# Mutating an antibody Fv against toxin CcdB

The target is toxin CcdB from Enterobacterales: MSQFDVYRNPSVKSNPLWPYYLIIQHDYFEDLSTRLVVPLVSKNDLSLNQKRITPLVNVNGADYYVFTPAMTFLDAKKINKMDFVCNVTASRSEIISAFDALLTNT

The starting Fv, with its heavy chain (HC) and light chain (LC) each numbered sequentially, is: VH: QVQLQQSGPEDVKPGASVKISCKASGYSLTDSGYDWNWVKQSPGKGLEWLAHIESDGEIGYNPSLKSRATLTVDKSSSTVYLELRSLTSEDSSVYYCARLPAADSPTGEAYWGQGTTVTVSS VL: DIVMTQTPSSLPVSLGDQASISCRSSQSFQGLLAGFDVEWYLQKPGQSPKLLIYKASNRASGVPDRFSGSGSGTDFTLKISRVEAEDLGIYYCFQPLYVPLTFGAGTKLELK

Here is the predicted structure of the unmutated complex.
Amino acid sequence: MSQFDVYRNPSVKSNPLWPYYLIIQHDYFEDLSTRLVVPLVSKNDLSLNQKRITPLVNVNGADYYVFTPAMTFLDAKKINKMDFVCNVTASRSEIISAFDALLTNT
Amino acid sequence: QVQLQQSGPEDVKPGASVKISCKASGYSLTDSGYDWNWVKQSPGKGLEWLAHIESDGEIGYNPSLKSRATLTVDKSSSTVYLELRSLTSEDSSVYYCARLPAADSPTGEAYWGQGTTVTVSS
Amino acid sequence: DIVMTQTPSSLPVSLGDQASISCRSSQSFQGLLAGFDVEWYLQKPGQSPKLLIYKASNRASGVPDRFSGSGSGTDFTLKISRVEAEDLGIYYCFQPLYVPLTFGAGTKLELK
């Protein structure tokens, strides 16, 4: 598993609302037992206005908000490789800029 | 000091279209943190959200009205329009425009127009 | 669609009473936006709705402190500690996050 990998959310309780999540943790720290992650929520499912901190990524032909305010962590051993969908490194600059805005207002 | 002024009442026949305007003063359509929304209130019934346009121009519709409704904006006049097509008697209602706090808004301010009555009768 | 279920539909009161109105969502708002996004509106006869509470518990500007909102997850409550004549009308809860955005069916606060 790598930075900007997108995984399916396996929780039937929450996956109707956020079907995917994104790993934001840099690969240099892959030996840690946790991974920082951010939910992906369908653009069509939310009404948001603070979009500087919620950039879009494309997953399987649809647009999703990278919902940075809901950043959390997962136990790395609970991330199942079979749930892997894609990698969105192409959106790195937008994703990092959103965290800069959220964390430092830069 | 934000005011939303809507167009006047409409009496139309089944199958017709109507285009309702909502003009804002004291506020820019490009401001973040607030959406334009259209809300329907049928006689003796509650409120139903119909559509919104976000500050970046993204438009959402209630699925029940997506195919019959078009929401447009004229930024130069700070006016939002709701067009409803193929009207039936079930569309007879008061239609409000509103600037509502988005879920991620830092402020709790809302502004509502005065309402536009649409009557569909044959 | 998220259904917002309000109870009661009608709430007869005397002036000075405490009033309590319930709103339940068909899905939990936990996890994604903890601290969440139920709004409460009052519509007086012949008027447009007016915002009372946002983010479940924050009073909008100019709203008296006799109004309070609370709740989390699926269960939300609006309380009025001492009902005044100007508080009469129809109260709606509203979720502004998940498209389509949805109102509760309303609670009419009226004199006995």

All structures and outcomes here come from computational prediction, not from an assay.

## Candidate 1: HC G33S

HC Gly33, in CDR-H1, only grazes target Asn49. With serine there, the candidate scores level with the starting design, which remains the running best. The serine is just as marginal to Asn49, so its hydroxyl apparently adds little.

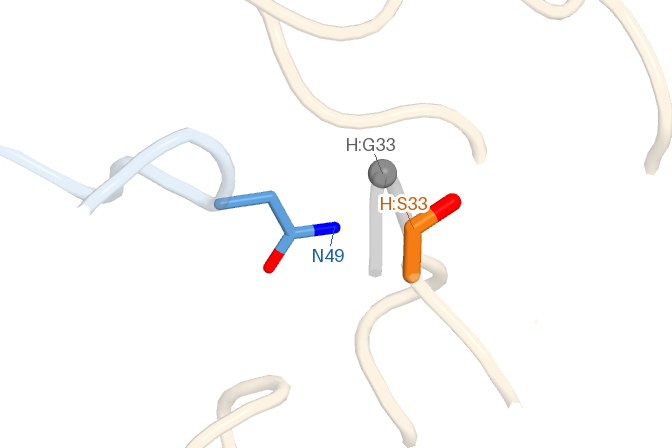
HC G33S beside target Asn49, with the old side chain in gray, the new one in orange and the target in blue. In every panel, a dashed line is a polar contact in that particular model; only those that persist from model to model count as bonds in the text.

## Candidate 2: LC G31Y, Y98F and V99Y

LC Gly31 in CDR-L1 has no stable contact. In CDR-L3, LC Tyr98 rests on target Leu17 and Leu46, while LC Val99 lies along target Asp45 to Ser47, hydrogen-bonding backbone to backbone with Asp45.

Predicted affinity increases, and all three mutations enter the running best. LC Tyr31 now covers target Trp18 and Pro39, LC Phe98 also reaches Trp18 and Asp45, and LC Tyr99 keeps the valine's contacts. Burying more nonpolar surface around Trp18 is a plausible reason, though no mutation can be credited separately.

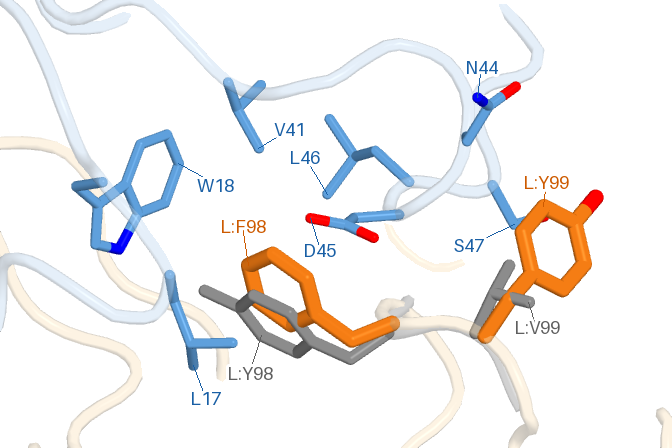
LC V99Y and Y98F with target Leu17, Trp18, Asp45, Leu46 and Ser47.

## Candidate 3: HC D35L, LC F36V and P96R

HC Asp35 hydrogen-bonds to target Asn49, LC Phe36 leans on target Trp18 and Phe67, and LC Pro96 brushes target Ser47.

The trio scores below the running best and is dropped. The pose shifts, leucine cannot make the hydrogen bond, valine falls out of contact, and arginine stays peripheral. Either the lost polar link or the lost aromatic packing could be responsible.

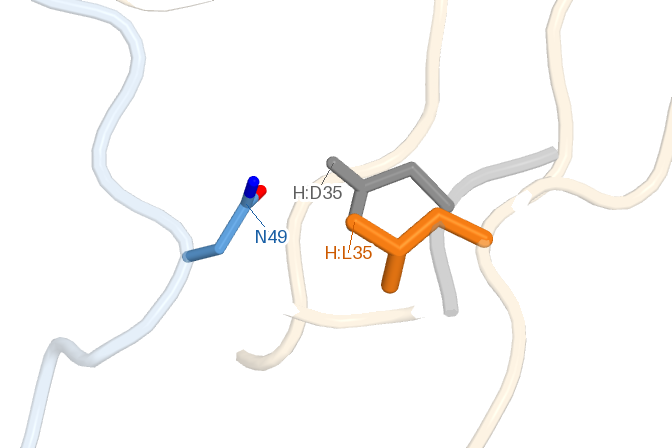
HC D35L near target Asn49, with the old binder laid onto the new pose.

## Candidate 4: HC S105G, LC Q30R and Y31F

HC Ser105 skims target Gln50, and LC Gln30 skims target Ser14 and Trp18. LC Tyr31 sits against Trp18 and Pro39.

Predicted affinity is essentially unchanged, so the running best stays. The glycine and arginine remain marginal. LC Phe31 keeps both of the tyrosine's partners and adds target Tyr21, Val37 and Thr72, suggesting that the ring matters more than its hydroxyl.

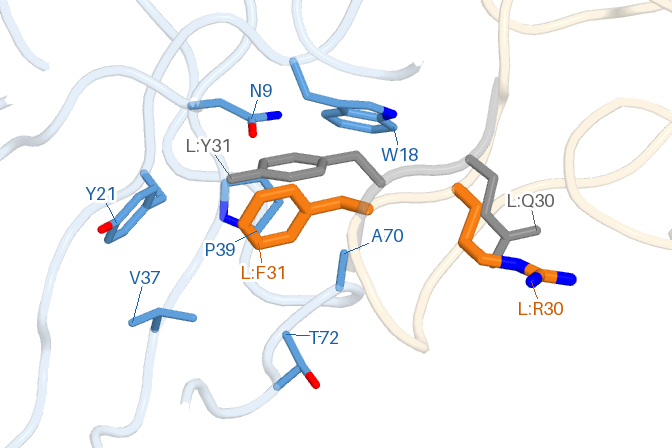
LC Y31F and Q30R with target Trp18, Tyr21, Val37, Pro39 and Thr72.

## Candidate 5: HC D56Q, LC F98W and L101E

HC Asp56 in CDR-H2 forms a salt bridge with target Lys51. LC Phe98 nestles among target Leu17, Trp18, Asp45 and Leu46, and LC Leu101 lightly meets Ser47.

This candidate scores far below the running best and is discarded. No reliable pose emerges, so explanations are tentative: glutamine removes the charge facing Lys51, tryptophan may be too bulky, and glutamate adds a charge that could be costly to bury.

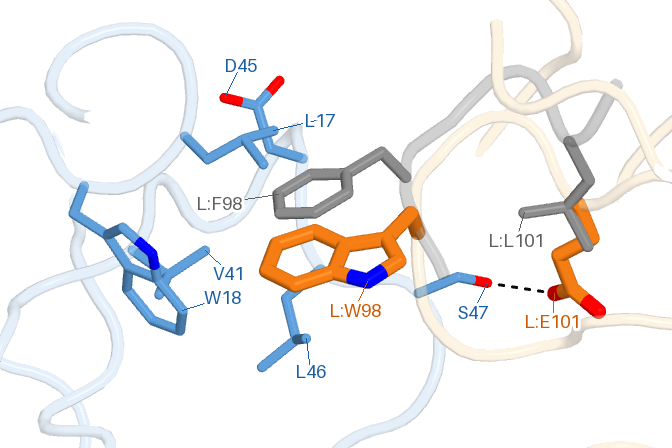
LC F98W and L101E with target Leu17, Trp18, Asp45, Leu46 and Ser47.

## Candidate 6: HC D104Y, LC S28L and F98L

HC Asp104 in CDR-H3 lies against target Leu48 to Gln50 and hydrogen-bonds to the backbone of Asn49 and Gln50. LC Ser28 grazes target Lys13, Leu17 and Trp18, and LC Phe98 touches Leu17, Trp18, Asp45 and Leu46.

Predicted affinity decreases, and the running best stands. HC Tyr104 reaches target Phe67 but retains only the bond from its own backbone to Gln50. LC Leu28 has no steady partner, and LC Leu98 lets go of Trp18 and Asp45. The carboxylate and the phenyl ring probably fit better than their replacements.

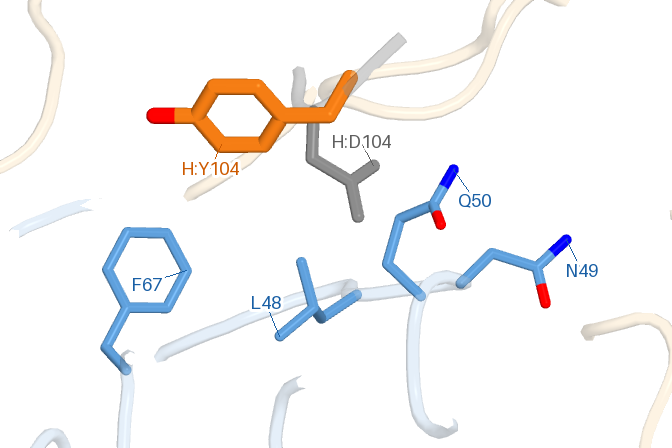
HC D104Y with target Leu48, Asn49, Gln50 and Phe67.

## Candidate 7: HC E58H, LC A34V and Y99K

HC Glu58 is at the fringe of target Lys51, and LC Ala34 at the fringe of target Ala70. LC Tyr99 runs along Asp45 to Ser47, with its backbone bonded to Asp45.

The result is a near tie, leaving the running best in place. LC Lys99 preserves those contacts and adds hydrogen bonds to the backbone of target Lys43 and Leu46. The histidine meets Lys43, and the valine meets Phe67. However, the pose shifts and HC Asp35 and Glu54 lose hydrogen bonds, so gains and losses may cancel.

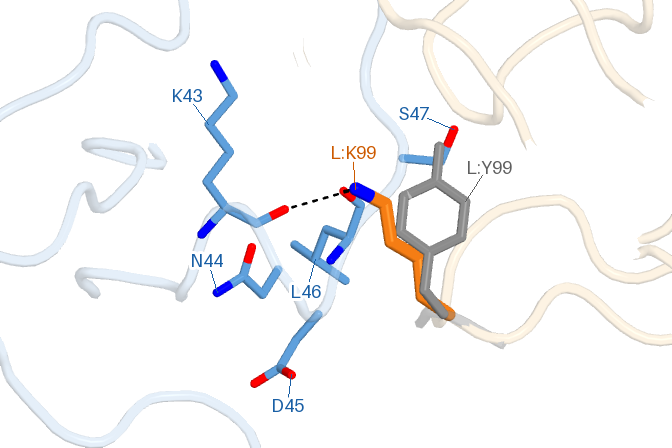
LC Y99K with target Lys43 through Ser47.

## Candidate 8: LC F29M, L97Q and Y99H

LC Phe29 brushes target Leu17 and Trp18. LC Leu97 rests on target Leu46 and pairs its backbone with Ser47, while LC Tyr99 pairs with Asp45.

Predicted affinity decreases sharply, and none of the mutations is kept. The model cannot place the binder with confidence. Changing both backbone-pairing residues may unsettle CDR-L3, although the methionine could also contribute.

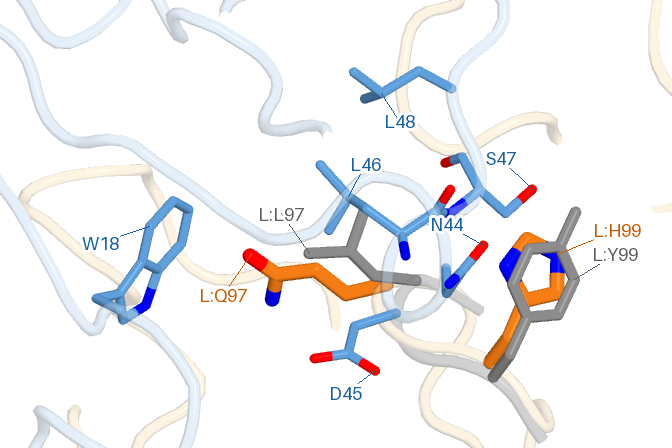
LC Y99H and L97Q laid onto the earlier design's pose, beside target Asp45, Leu46 and Ser47.

## Candidate 9: HC Y34S, D56P and LC F98S

HC Tyr34 makes glancing contact with target Asn49, HC Asp56 pairs with the charge of target Lys51, and LC Phe98 fills the space by target Leu17, Trp18 and Leu46.

Scoring far below the running best, this set is also left behind. It gives no trustworthy pose. Two rings and a salt-bridging charge disappear together, and proline may distort CDR-H2, so several causes are possible.

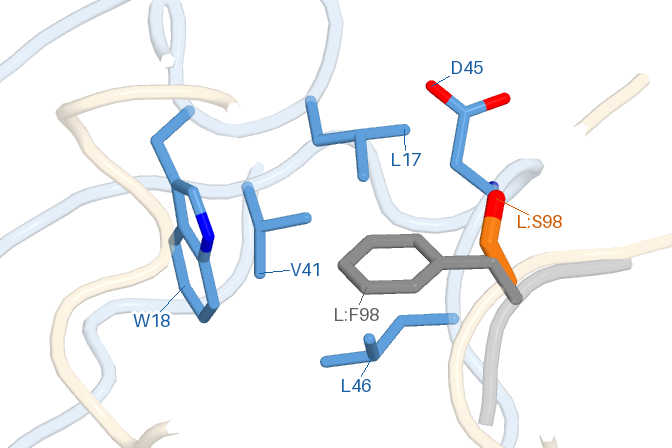
LC F98S laid onto the earlier design's pose, beside target Leu17, Trp18 and Leu46.

## Candidate 10: LC L97S

LC Leu97 contacts target Leu46 and shares a backbone hydrogen bond with target Ser47.

With this mutation alone, predicted affinity decreases steeply, and the running best is retained. No dependable pose is found. In this sequence context, the leucine may be needed to cover Leu46 or to support CDR-L3.

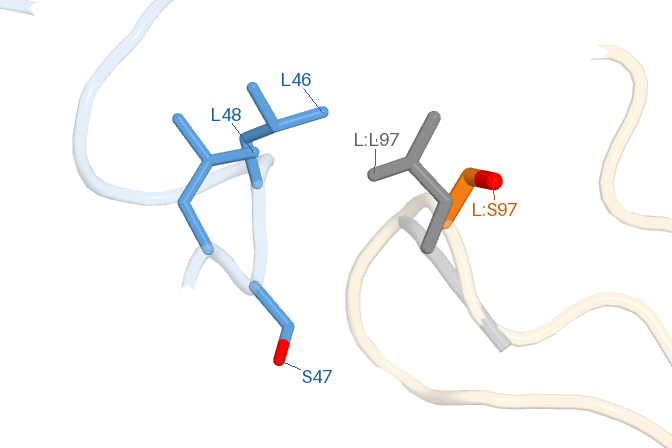
LC L97S laid onto the earlier design's pose, beside target Leu46, Ser47 and Leu48.

## Candidate 11: HC E54I, E109D and LC L97S

HC Glu54 in CDR-H2 hydrogen-bonds to target Ser47 and forms a salt bridge with Lys51. HC Glu109 in CDR-H3 has no stable contact. LC Leu97 again starts against target Leu46, with its backbone bonded to Ser47.

The combination scores far above the running best and replaces it. LC Ser97 keeps the backbone bond, and LC Phe36 takes over contact with Leu46. HC Ile54 only skirts target Ser47 to Asn49 and Lys51, while HC Asp109 stays clear of the target.

Since LC L97S alone does badly, one or both HC mutations must change its context. Isoleucine may spare the interface a partly buried charge, but the contacts do not explain so large a gain.

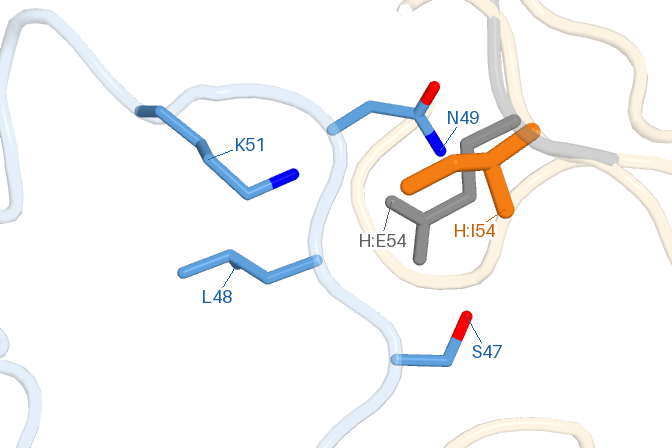
HC E54I with target Ser47, Leu48, Asn49 and Lys51.

## Candidate 12: HC D104Q, LC Q30W and A34Y

HC Asp104 lies along target Leu48 to Gln50, bonding to the backbone of Asn49 and Gln50. LC Gln30 skims target Ser14 and Trp18, and LC Ala34 sits against Ala70.

A large decrease in predicted affinity follows, so the running best stays. The glutamine loses Gln50, the tryptophan only grazes Trp18, and the tyrosine finds no steady partner. The pose shifts, and LC Phe29 and Tyr31 lose their hold on Trp18. The bulky additions may displace CDR-L1 while the grip of CDR-H3 loosens.

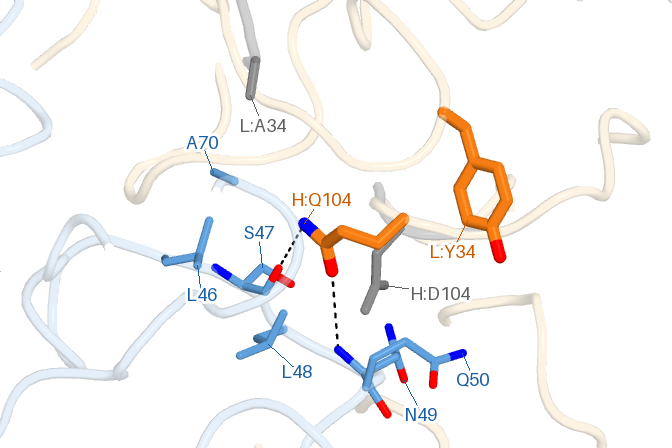
HC D104Q and LC A34Y with target Leu48, Asn49, Gln50 and Ala70.

## Candidate 13: LC G35S

LC Gly35 in CDR-L1 has only a faint contact with target Trp18.

Predicted affinity increases, making this the running best. The serine has no stable target contact, so direct interactions do not explain the gain. Being less flexible than glycine, it may steady the loop that carries LC Tyr31 and Phe36.

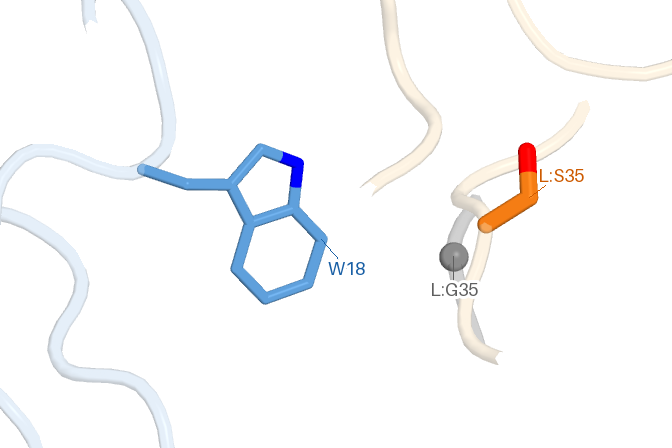
LC G35S near target Trp18.

## Candidate 14: LC Q30D, Y31G and S97L

LC Gln30 brushes target Ser14 and Trp18, while LC Tyr31 is bedded among target Asn9, Ser14, Trp18 and Pro39. LC Ser97 bonds to the backbone of Ser47.

The candidate scores far below the running best and is set aside. Leucine regains target Leu46, but glycine and aspartate hardly reach the target. LC Phe29 loses its backbone bond to Trp18, and LC Leu32 trades target Thr72 and Leu74 for Phe67. Removing the ring at LC 31 is a likely contributor, though it is not isolated.

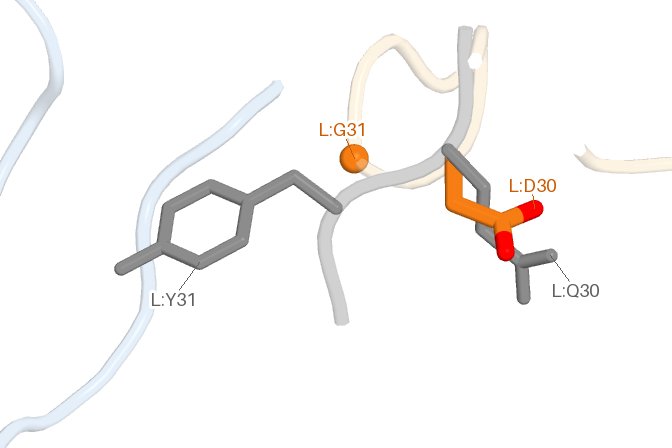
LC Y31G and Q30D, with the old binder laid onto the new pose and no target residue close enough to draw.

## Candidate 15: LC Y31L, L33Y and A34S

LC Tyr31 contacts target Asn9, Ser14, Trp18 and Pro39. LC Leu33 grazes target Thr72, and LC Ala34 fits against Trp18 and Ala70.

Here predicted affinity decreases, and the running best holds. LC Leu31 keeps Trp18 and Pro39 but exchanges Asn9 and Ser14 for Leu17, Phe67 and Ala70. The new tyrosine and serine are marginal. LC Ile2 and Gln27 lose target Leu17, and LC Ser28 loses Lys13, suggesting that the loop seats less well despite its fresh nonpolar contacts.

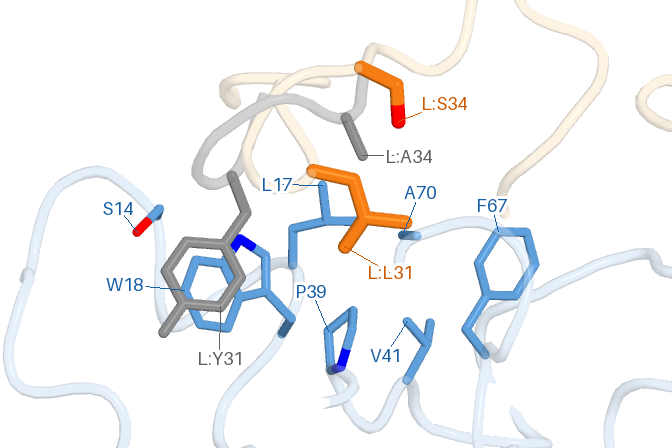
LC Y31L and A34S with target Leu17, Trp18, Pro39, Phe67 and Ala70.

## Candidate 16: LC Y31G, Y99K and L101H

LC Tyr31 occupies its site by target Trp18 and Pro39. LC Tyr99 touches Leu46 and hydrogen-bonds to Ser47 and the Asp45 backbone, while LC Leu101 skims Ser47.

These mutations score far below the running best and are not kept. Lysine maintains the tyrosine's interactions, but histidine makes no steady contact. The pose shifts, LC Gly31 ends up loosely beside target Pro69 to Met71, and LC Phe29 loses its bond to Trp18. As in candidate 14, suspicion falls on the missing ring at LC 31.

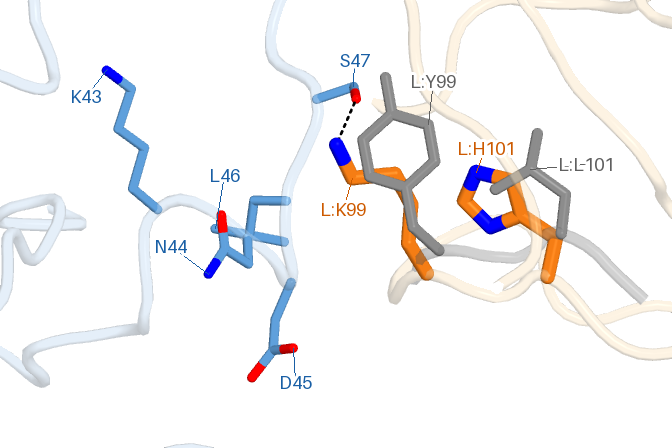
LC Y99K and L101H with target Lys43 through Ser47.

## What CcdB wants from a binder

The overall best is candidate 13, which carries HC E54I and E109D with LC G31Y, G35S, L97S, Y98F and V99Y. It scores far above the start, and its interface is predicted with confidence.

Its sequence is: VH: QVQLQQSGPEDVKPGASVKISCKASGYSLTDSGYDWNWVKQSPGKGLEWLAHIISDGEIGYNPSLKSRATLTVDKSSSTVYLELRSLTSEDSSVYYCARLPAADSPTGDAYWGQGTTVTVSS VL: DIVMTQTPSSLPVSLGDQASISCRSSQSFQYLLASFDVEWYLQKPGQSPKLLIYKASNRASGVPDRFSGSGSGTDFTLKISRVEAEDLGIYYCFQPSFYPLTFGAGTKLELK

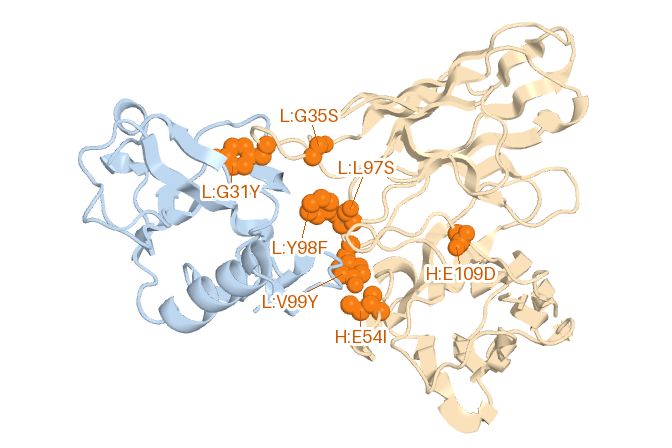
The final complex, with the target in pale blue, the binder in pale orange and side chains that differ from the start as orange spheres.

The predictions favor aromatic cover for the target's nonpolar patch of Leu17, Trp18, Pro39, Leu46 and Phe67. That means tyrosine at LC 31, where phenylalanine also seems tolerated, and phenylalanine at LC 36 and 98. Nearby, they favor a small alanine at LC 34 and serine over glycine at LC 35.

Along target Asp45 to Ser47, the modelled hold relies on backbone hydrogen bonds from LC 97 and 99. Tyrosine suits LC 99, and lysine can make similar contacts. Serine at LC 97 is favored only in company with the mutations to HC Ile54 and Asp109.

The polar stretch from target Asn49 to Lys51 is matched by acidic side chains: HC Asp104 bonds to the target backbone, and HC Asp56 and Glu58 form salt bridges with Lys51. The acid at HC 54 can be spared.

The predictions disfavor combinations that shrink the rings at LC 31, 36 or 98, replace HC Asp56 or Asp104, or put bulky aromatics at LC 30 and 34. Most of this evidence comes from grouped mutations, and LC L97S shows how much an outcome can depend on the rest of the sequence.